# Shaping an antibody against a MoaD/ThiS family protein

The target was a MoaD/ThiS family protein from Chloroflexota, possibly a single domain of it. Its site ran from a strand through a loop and a short helix into another loop, with neighbouring strands alongside. The binder was an antibody Fv, numbered here sequentially along each chain.

Target sequence: MQVNFYADLRPLAGGKTVDLNVSAPVTARQALASITRTRPALAEKIWTASGELYDHIHVFINGRQSVFLPQGMETPVQAEDTLDVFPPVGGGSER

Starting antibody: VH: EVQLQQSGPELVKPGASVKMSCKASGYDFTYSLMHWNKQSHGKSLEWIGYIFPVSDKTGYNHKFKGKATLTVDKSSSTAYMDVRTLTSEDSAVYYCGRQWLGNSFYWGQGTTLTVSS VL: DVLMTQTPLSLPVSLGDQASISCRSSQTLLSKNGINGLEWYLQKPGQSPKLLIYKASNRFSGVPDRFSGSGSGTDFTLKISRVEAEDLGVYYCFQLLYLPYTFGGGTKLEIK

A model of the two together, with the target as the first chain:
């Protein structure tokens, strides 16, 4: 599966896209955690000290924002799925 | 201000295809979902699908899979819907709609499609 | 597919009346994050639908405070505290939690 990082997260991820090999059922949370496990600077931007996703980090699963999905970050993901991870965005028409 | 300007009315024969457009302005087109909806004869609304412009990811209502195809041109901030194998049941007003963070929609003015022999 | 049932289908009112429109879903629209994926739209004659309420109870920018949304889970209500002529048209509830997204059948608010 592909996990894309945007803006300030991109250098911390080592590029815009990280490919994750999904061989077993995982959630979006588990997929993102797996990527950040080896990327401590990225992990610090994404996860609180208690291991929760920061409210200002927006995760899209196949174009749909996770907080508006029935299972949120516990949504199951497959090899063909795409995650898009956004940091806080400054300004613009998004409100 | 958010604006969605849809292409003009279409009169087409059964069996043809039509491609309608929705030009967006006033927001970052790349990071907002674009939805398409069908309204038959002013009575019912049906959701057709969405496209996420940044990744070209789509989700379709099973009723429209194979019937409608959603694409975008990011350079012109324009969404497209191609409707194929037209029948009289495809006669409707078709709306594009922008979804942003927080589930808000802005709708275009609609494109009237008339399929007639 | 999530079935959205609106009642009544037609709601005749006098100007100044309170109006109440019901929307019921065949499954819960409350996400794990505590957000209801439910919206209300008004389609005035000859116009496109316009958003009134999002997340079941939040008024969209510019919507008068006489409109209020309430409910959670499977039962939702739109209330208009004092109907004005500009409020006439067809009201739709819309769920955007489960694919495919689905609309209610509509409620026509009209002057008796």
């Amino acid at each position: 599966m592909q996990v894309n990082f945007y803006a300030d997260l991109r250098p911390l991820a080592g590029g815009k896209t990280v490919d994750l090999n999904v061989s077993a059922p995982v959630t979006a949370r588990q997929a993102l955690a797996s990527i950040t496990r080896t990327r401590p600077a990225l992990a610090e931007k994404i996860w609180t000290a208690s291991g929760e996703l920061y409210d200002h980090i927006h995760v899209f699963i196949n174009g749909r924002q996770s907080v508006f999905l029935p299972q949120g970050m516990e949504t199951p993901v497959q090899a063909e799925d795409t995650l898009d991870v956004f940091p806080p965005v400054g300004g613009g028409s998004e409100r | 201000e958010v604006q969605l300007q849809q292409s003009g009315p279409e009169l087409v024969k059964p069996g043809a295809s039509v491609k309608m457009s929705c030009k967006a302005s006033g927001y970052d087109f790349t990071y907002s979902l674009m939805h398409w909806n069908k309204q038959s004869h002013g009575k019912s609304l049906e959701w057709i699908g969405y496209i996420f412009p940044v990744s070209d990811k789509t989700g379709y209502n099973h009723k429209f899979k194979g019937k409608a195809t959603l694409t975008v041109d990011k350079s012109s901030s324009t969404a497209y819907m191609d409707v194929r194998t037209l029948t009289s049941e495809d006669s409707a007003v078709y709306y594009c709609g922008r979804q942003w963070l927080g589930n808000s929609f802005y709708w275009g003015q609609g494109t009237t499609l008339t399929v007639s022999s | 597919d999530v079935l959205m049932t609106q009642t009544p289908l037609s709601l005749p009112v006098s100007l100044g009346d309170q109006a109440s429109i019901s929307c019921r879903s065949s499954q819960t629209l409350l996400s794990k994050n505590g957000i209801n994926g439910l919206e209300w739209y008004l389609q005035k004659p000859g116009q496109s639908p316009k958003l009134l309420i999002y997340k079941a109870s939040n008024r969209f920018s510019g919507v008068p405070d006489r409109f209020s949304g309430s409910g959670s889970g499977t039962d939702f209500t739109l209330k208009i505290s004092r109907v004005e002529a500009e409020d006439l048209g067809v009201y739709y509830c819309f769920q955007l939690l489960y694919l495919p997204y689905t609309f209610g059948g509509g409620t026509k608010l009209e002057i008796k």

All the structures and binding outcomes that follow came from computation, and none was measured.

At the start, the heavy chain covered the target's aromatic Y6, F60 and F86 and the loop around N62. The light chain gathered around target V67, F68 and P70, and both chains met R64. Each mutant was built on, and compared with, the best design so far, which we'll call the incumbent.

## Heavy-chain Y to L at position 50, light-chain L to F at position 96

This pair of substitutions brought a predicted loss. Heavy-chain Y50, in CDR-H2, had hydrogen-bonded to the backbone of target N62 and rested against R64, while light-chain L96, in CDR-L3, only grazed target F68. Leucine cannot make tyrosine's hydrogen bond, but the mutant had no reliable pose, and neither substitution could be singled out.

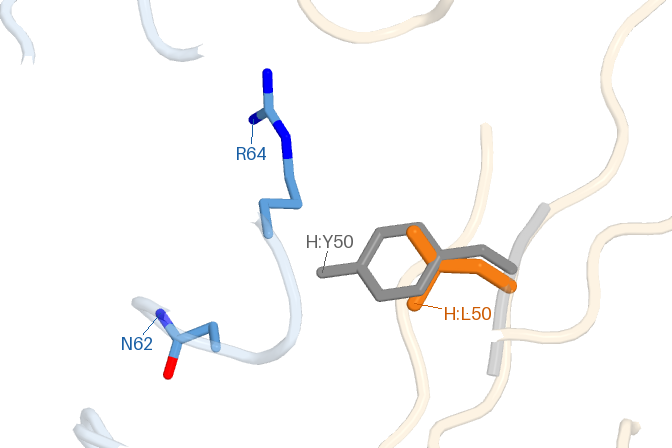
Heavy-chain Y to L at position 50, overlaid on the earlier design's pose near target N62 and R64, with the old side chain gray, the new one orange and the target blue. In every panel, a dashed line is a polar contact in that particular model; the text follows the consensus of the predictions, so the two can differ.

## Light-chain S to H at position 31

The predicted effect was strongly negative. This CDR-L1 serine had sat lightly against target V67, L69 and P70. A histidine ring may have been too bulky there, although the model could not place the mutant with confidence.

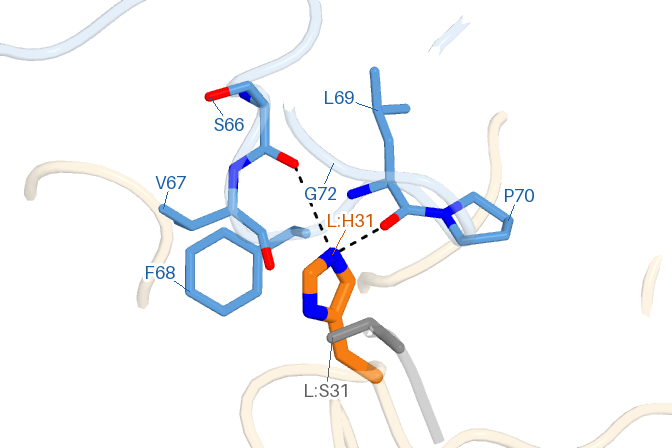
Light-chain S to H at position 31, beside target V67, F68, L69 and P70.

## Light-chain L to S at position 99

This substitution was expected to hurt. The CDR-L3 leucine had lain against target R64, whose long side chain offers a nonpolar stretch below its charged tip. Serine probably covered too little of it, though no dependable pose emerged to confirm that.

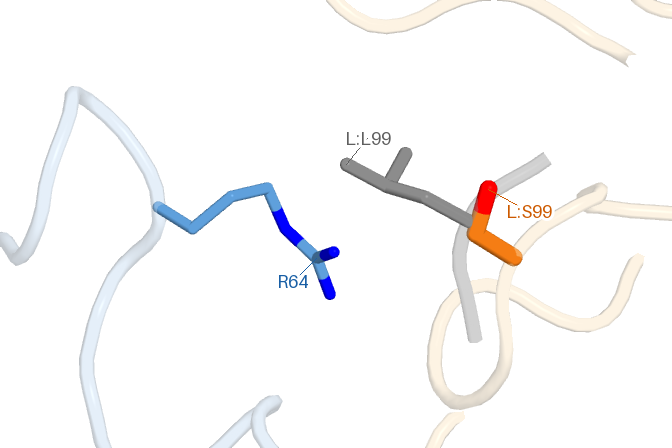
Light-chain L to S at position 99, beside target R64.

## Heavy-chain F to G at position 105

Here we had a predicted gain, and the mutant became the incumbent. Neither residue at this CDR-H3 position touched the target consistently, so contacts did not explain it. Perhaps glycine let the loop settle differently.

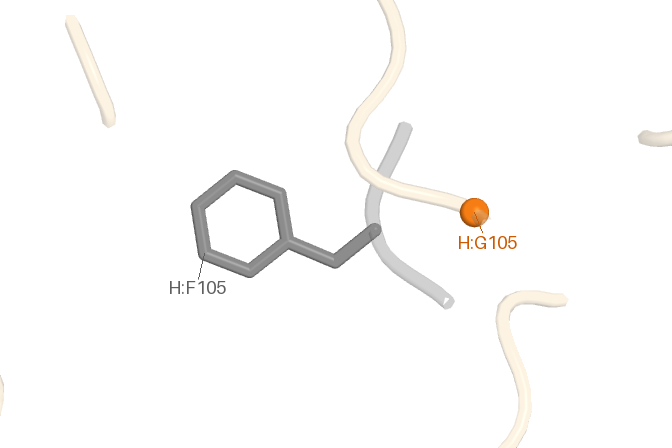
Heavy-chain F to G at position 105, with no target residue close enough to draw.

## Light-chain I to V at position 35 and L to I at position 97

Together these had a positive predicted effect, and both were carried forward. In CDR-L1, the smaller V35 still met target V67 and F68. In CDR-L3, I97 kept the backbone hydrogen bond to target R64 and the contacts with F68 and P70, but gave up L69. Meanwhile, light-chain L96 settled against F68. The hydrophobic fit around that ring may have improved, but the credit belonged to the pair.

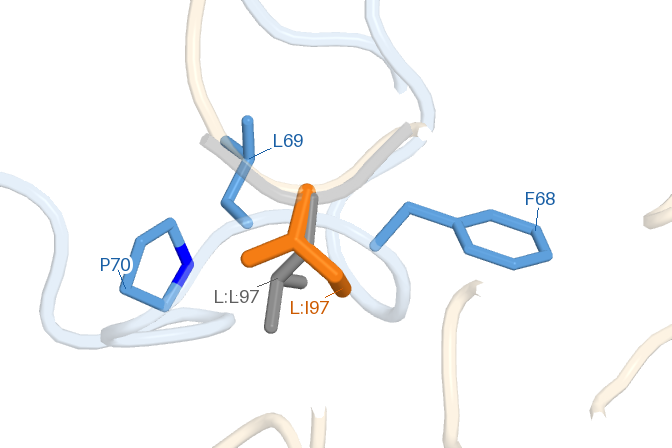
Light-chain L to I at position 97, beside target F68, L69 and P70.

## Heavy-chain K to R at position 57

The result was a predicted loss. The CDR-H2 lysine had leaned on target N62 and hydrogen-bonded to the backbone of E80. Arginine stayed against N62 but bonded to T82 instead, and light-chain N33 gained a bond to the backbone of target M73. The charge was unchanged, so the broader tip may have suited the site less well.

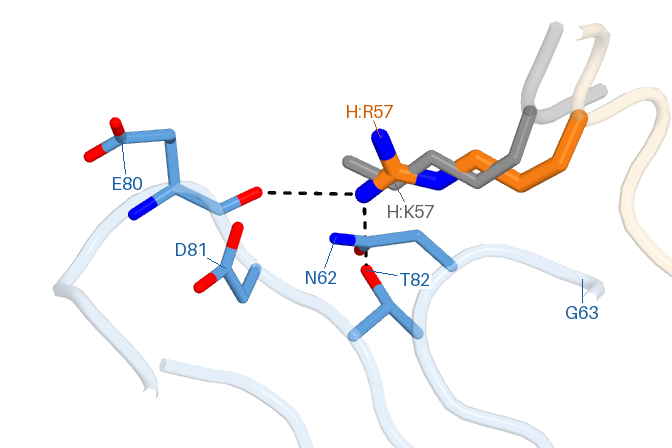
Heavy-chain K to R at position 57, near target N62, E80 and T82.

## Light-chain S to N at position 31

Asparagine was expected to hurt. In this incumbent, serine hydrogen-bonded to the backbone of target V67. Asparagine kept that bond, added one to the L69 backbone and touched P70, yet across the interface heavy-chain K57 lost its bond to target E80. As with histidine, a larger residue may have nudged the antibody out of position.

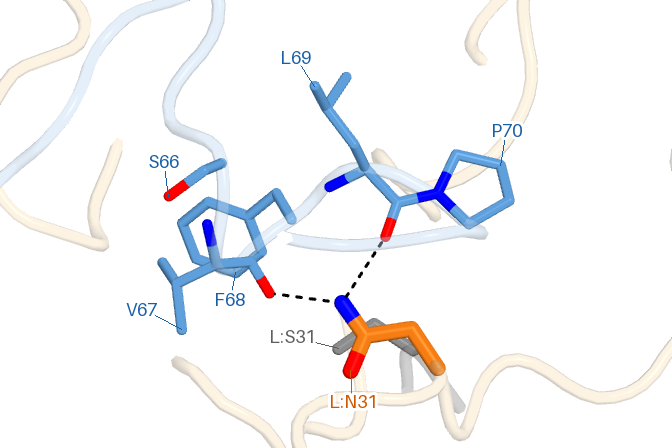
Light-chain S to N at position 31, beside target V67, L69 and P70.

## Heavy-chain S to T at position 55, light-chain Y to R at position 98

This mutant showed a large predicted loss. In CDR-H2, serine had brushed target D84, and threonine brushed both T82 and D84. In CDR-L3, arginine still met target P70, but without the aromatic face that suits a proline ring. Light-chain N33 gained the bond to target M73, while light-chain V35 left V67 and heavy-chain K57 left E80. Either substitution could have been responsible.

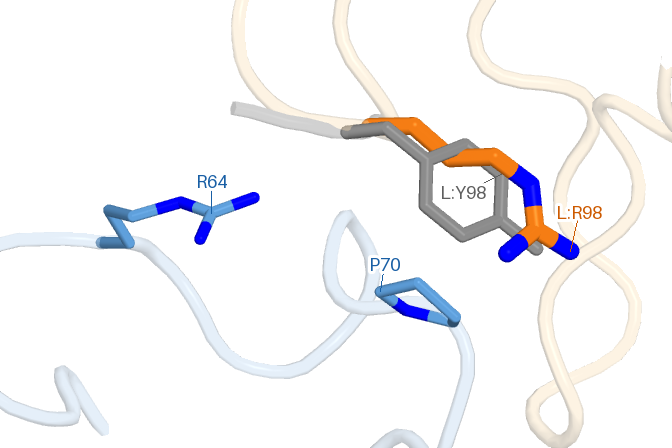
Light-chain Y to R at position 98, near target R64 and P70.

## Light-chain I to W at position 97

Tryptophan was expected to hurt badly. Isoleucine had fitted against target F68 and P70 while its backbone bonded to R64. The mutant gave no trustworthy pose, but a space that had accepted leucine and isoleucine was plausibly too tight for a double ring.

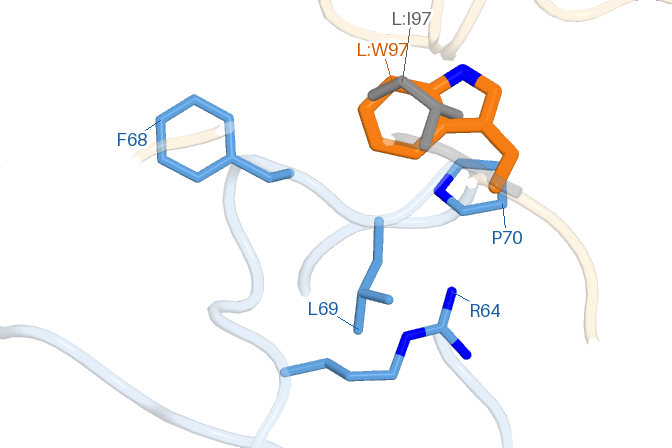
Light-chain I to W at position 97, among target R64, F68, L69 and P70.

## Heavy-chain F to V at position 52, light-chain Y to W at position 101

The predicted effect of the pair was negative. In CDR-H2, F52 had spanned target F60, G63, D84 and F86, whereas valine reached only G63. In CDR-L3, Y101 had hydrogen-bonded to target R64, which tryptophan scarcely touched. Heavy-chain L33, Y50 and K57 also lost interactions with target G63, N62 and E80, respectively, though light-chain N33 gained the M73 bond. Both substitutions removed plausible anchors, and their effects could not be separated.

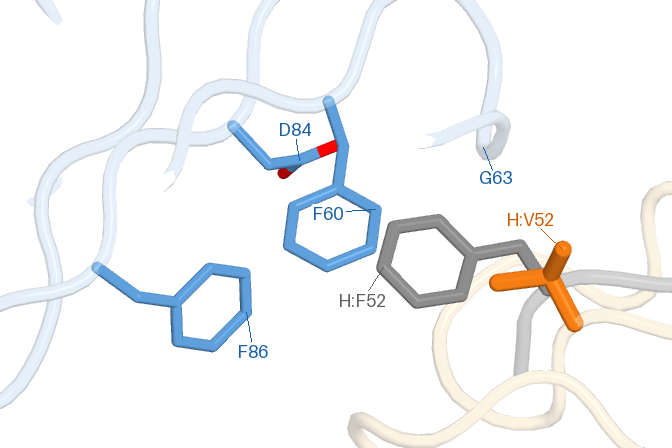
Heavy-chain F to V at position 52, facing target F60, G63, D84 and F86.

## Heavy-chain D to T at position 28

This substitution was expected to help, and it joined the incumbent. The CDR-H1 position made no lasting target contact before or after, and heavy-chain L33 even lost touch with target G63. Removing a negative charge may have mattered at a distance, but the contacts offered no explanation.

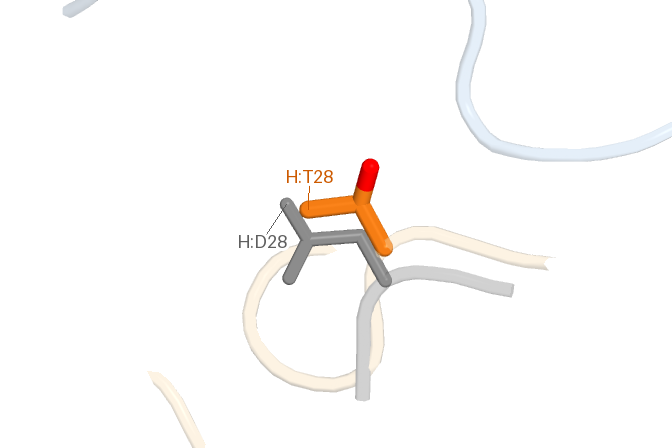
Heavy-chain D to T at position 28, with no target residue within drawing range.

## Light-chain S to N at position 31, on the updated incumbent

The outcome was a predicted loss. Asparagine again added target L69 and P70 to serine's bond with V67. Heavy-chain L33 regained target G63 and heavy-chain G102 bonded to Q65, but light-chain N33 slipped off V67. This time the E80 bond survived, so the extra size at position 31 seemed the likelier common cause.

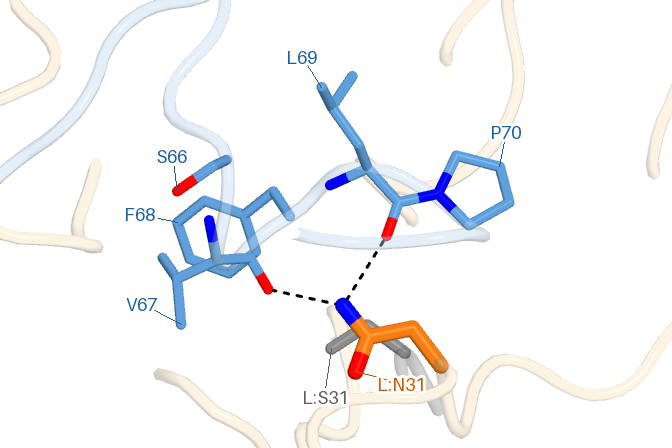
Light-chain S to N at position 31, beside target V67, F68, L69 and P70.

## Heavy-chain S to K at position 55

We saw a large predicted loss. Where serine had just grazed target D84, lysine reached out and hydrogen-bonded to Q2. Its heavy-chain neighbours let go: F52 of target F86, V54 of Y6, and K57 of E80. Heavy-chain L33, W100 and G102 picked up target G63, F86 and Q65, apparently without compensating. A larger side chain seemed to unseat CDR-H2, which would also fit the earlier threonine mutant.

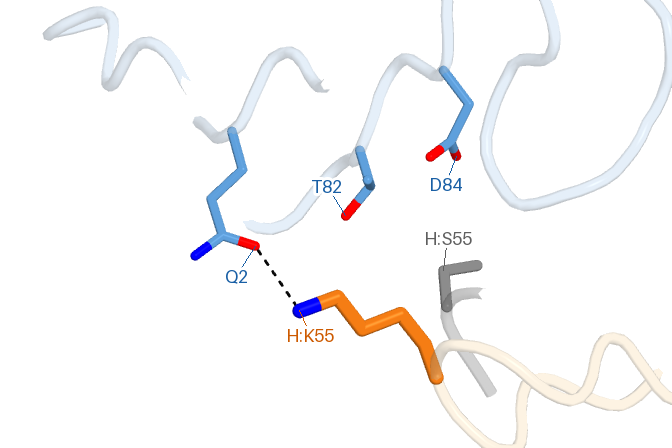
Heavy-chain S to K at position 55, near target Q2, T82 and D84.

## Heavy-chain K to R at position 57, light-chain I to L at position 97

The combination was expected to hurt. Arginine retained lysine's contacts and added hydrogen bonds to target N62 and T82. Leucine retained isoleucine's and recovered target L69. Heavy-chain L33 also met target G63, and light-chain S31 met P70. These richer contacts did not explain the outcome, and the leucine's share was unknown.

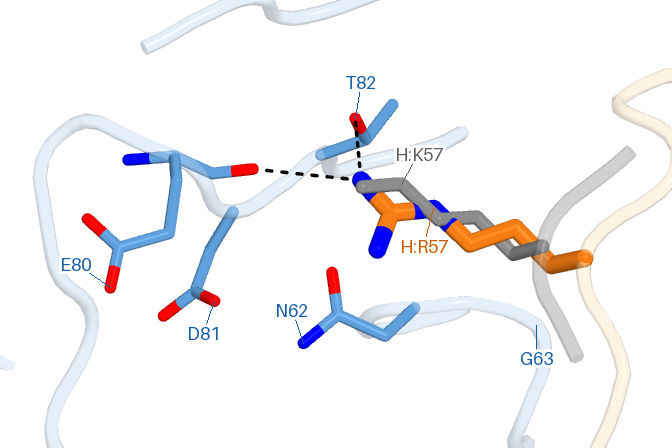
Heavy-chain K to R at position 57, beside target N62, G63, E80 and T82.

## Heavy-chain K to R at position 57, alone on the updated incumbent

The predicted effect was negative. Arginine held on to target N62 and the E80 backbone and added a bond to T82. Heavy-chain G102 and light-chain N33 gained bonds to target Q65 and M73. A broken E80 bond therefore could not be arginine's general problem, and the contacts left the preference for lysine unexplained.

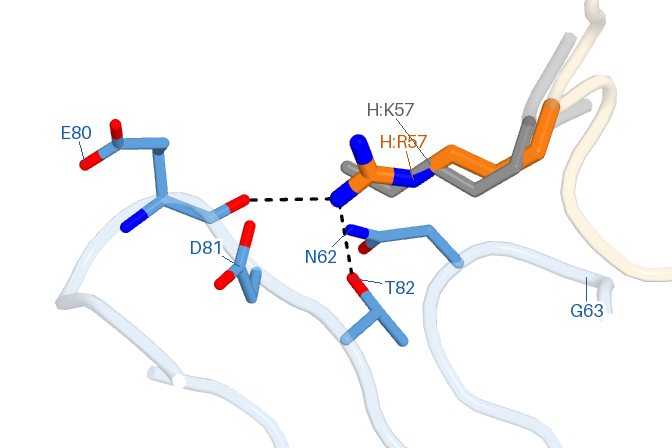
Heavy-chain K to R at position 57, near target N62, E80, D81 and T82.

## The best design and what the target wanted

The best design carried heavy-chain D to T at position 28 and F to G at position 105, with light-chain I to V at position 35 and L to I at position 97. It showed a large predicted gain over the start, with a moderately confident modelled interface.

Final antibody: VH: EVQLQQSGPELVKPGASVKMSCKASGYTFTYSLMHWNKQSHGKSLEWIGYIFPVSDKTGYNHKFKGKATLTVDKSSSTAYMDVRTLTSEDSAVYYCGRQWLGNSGYWGQGTTLTVSS VL: DVLMTQTPLSLPVSLGDQASISCRSSQTLLSKNGVNGLEWYLQKPGQSPKLLIYKASNRFSGVPDRFSGSGSGTDFTLKISRVEAEDLGVYYCFQLIYLPYTFGGGTKLEIK

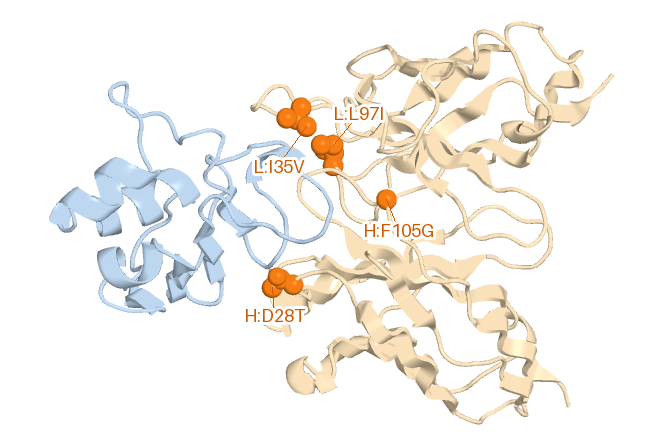
The final complex, with the target pale blue, the antibody pale orange and side chains that differ from the start as orange spheres.

On the light chain, the predictions favored compact hydrophobic residues, V35, L96 and I97, around target F68, and a small serine at position 31 against the V67 backbone. Target R64 was held by the I97 backbone, the nonpolar L99 and a hydrogen bond from Y101, while Y98 covered target P70.

On the heavy chain, they favored keeping Y31, F52 and V54 over the target's aromatic patch, Y50 bonded to the N62 backbone, and lysine at position 57 reaching the E80 backbone. Heavy-chain R98, W100 and Y106 also met the target's tail at V89, G91 and S93, and glycine at 105 and threonine at 28 were preferred without steady contact. Several of these residues were changed only in pairs, or never, so their individual importance remained uncertain.

The predictions argued against extra bulk at light-chain positions 31 and 97, serine at light-chain 99, lysine at heavy-chain 55 and arginine at heavy-chain 57. Above all, they favored a close fit that left neighbouring contacts intact, and an added hydrogen bond was no guarantee of a predicted gain.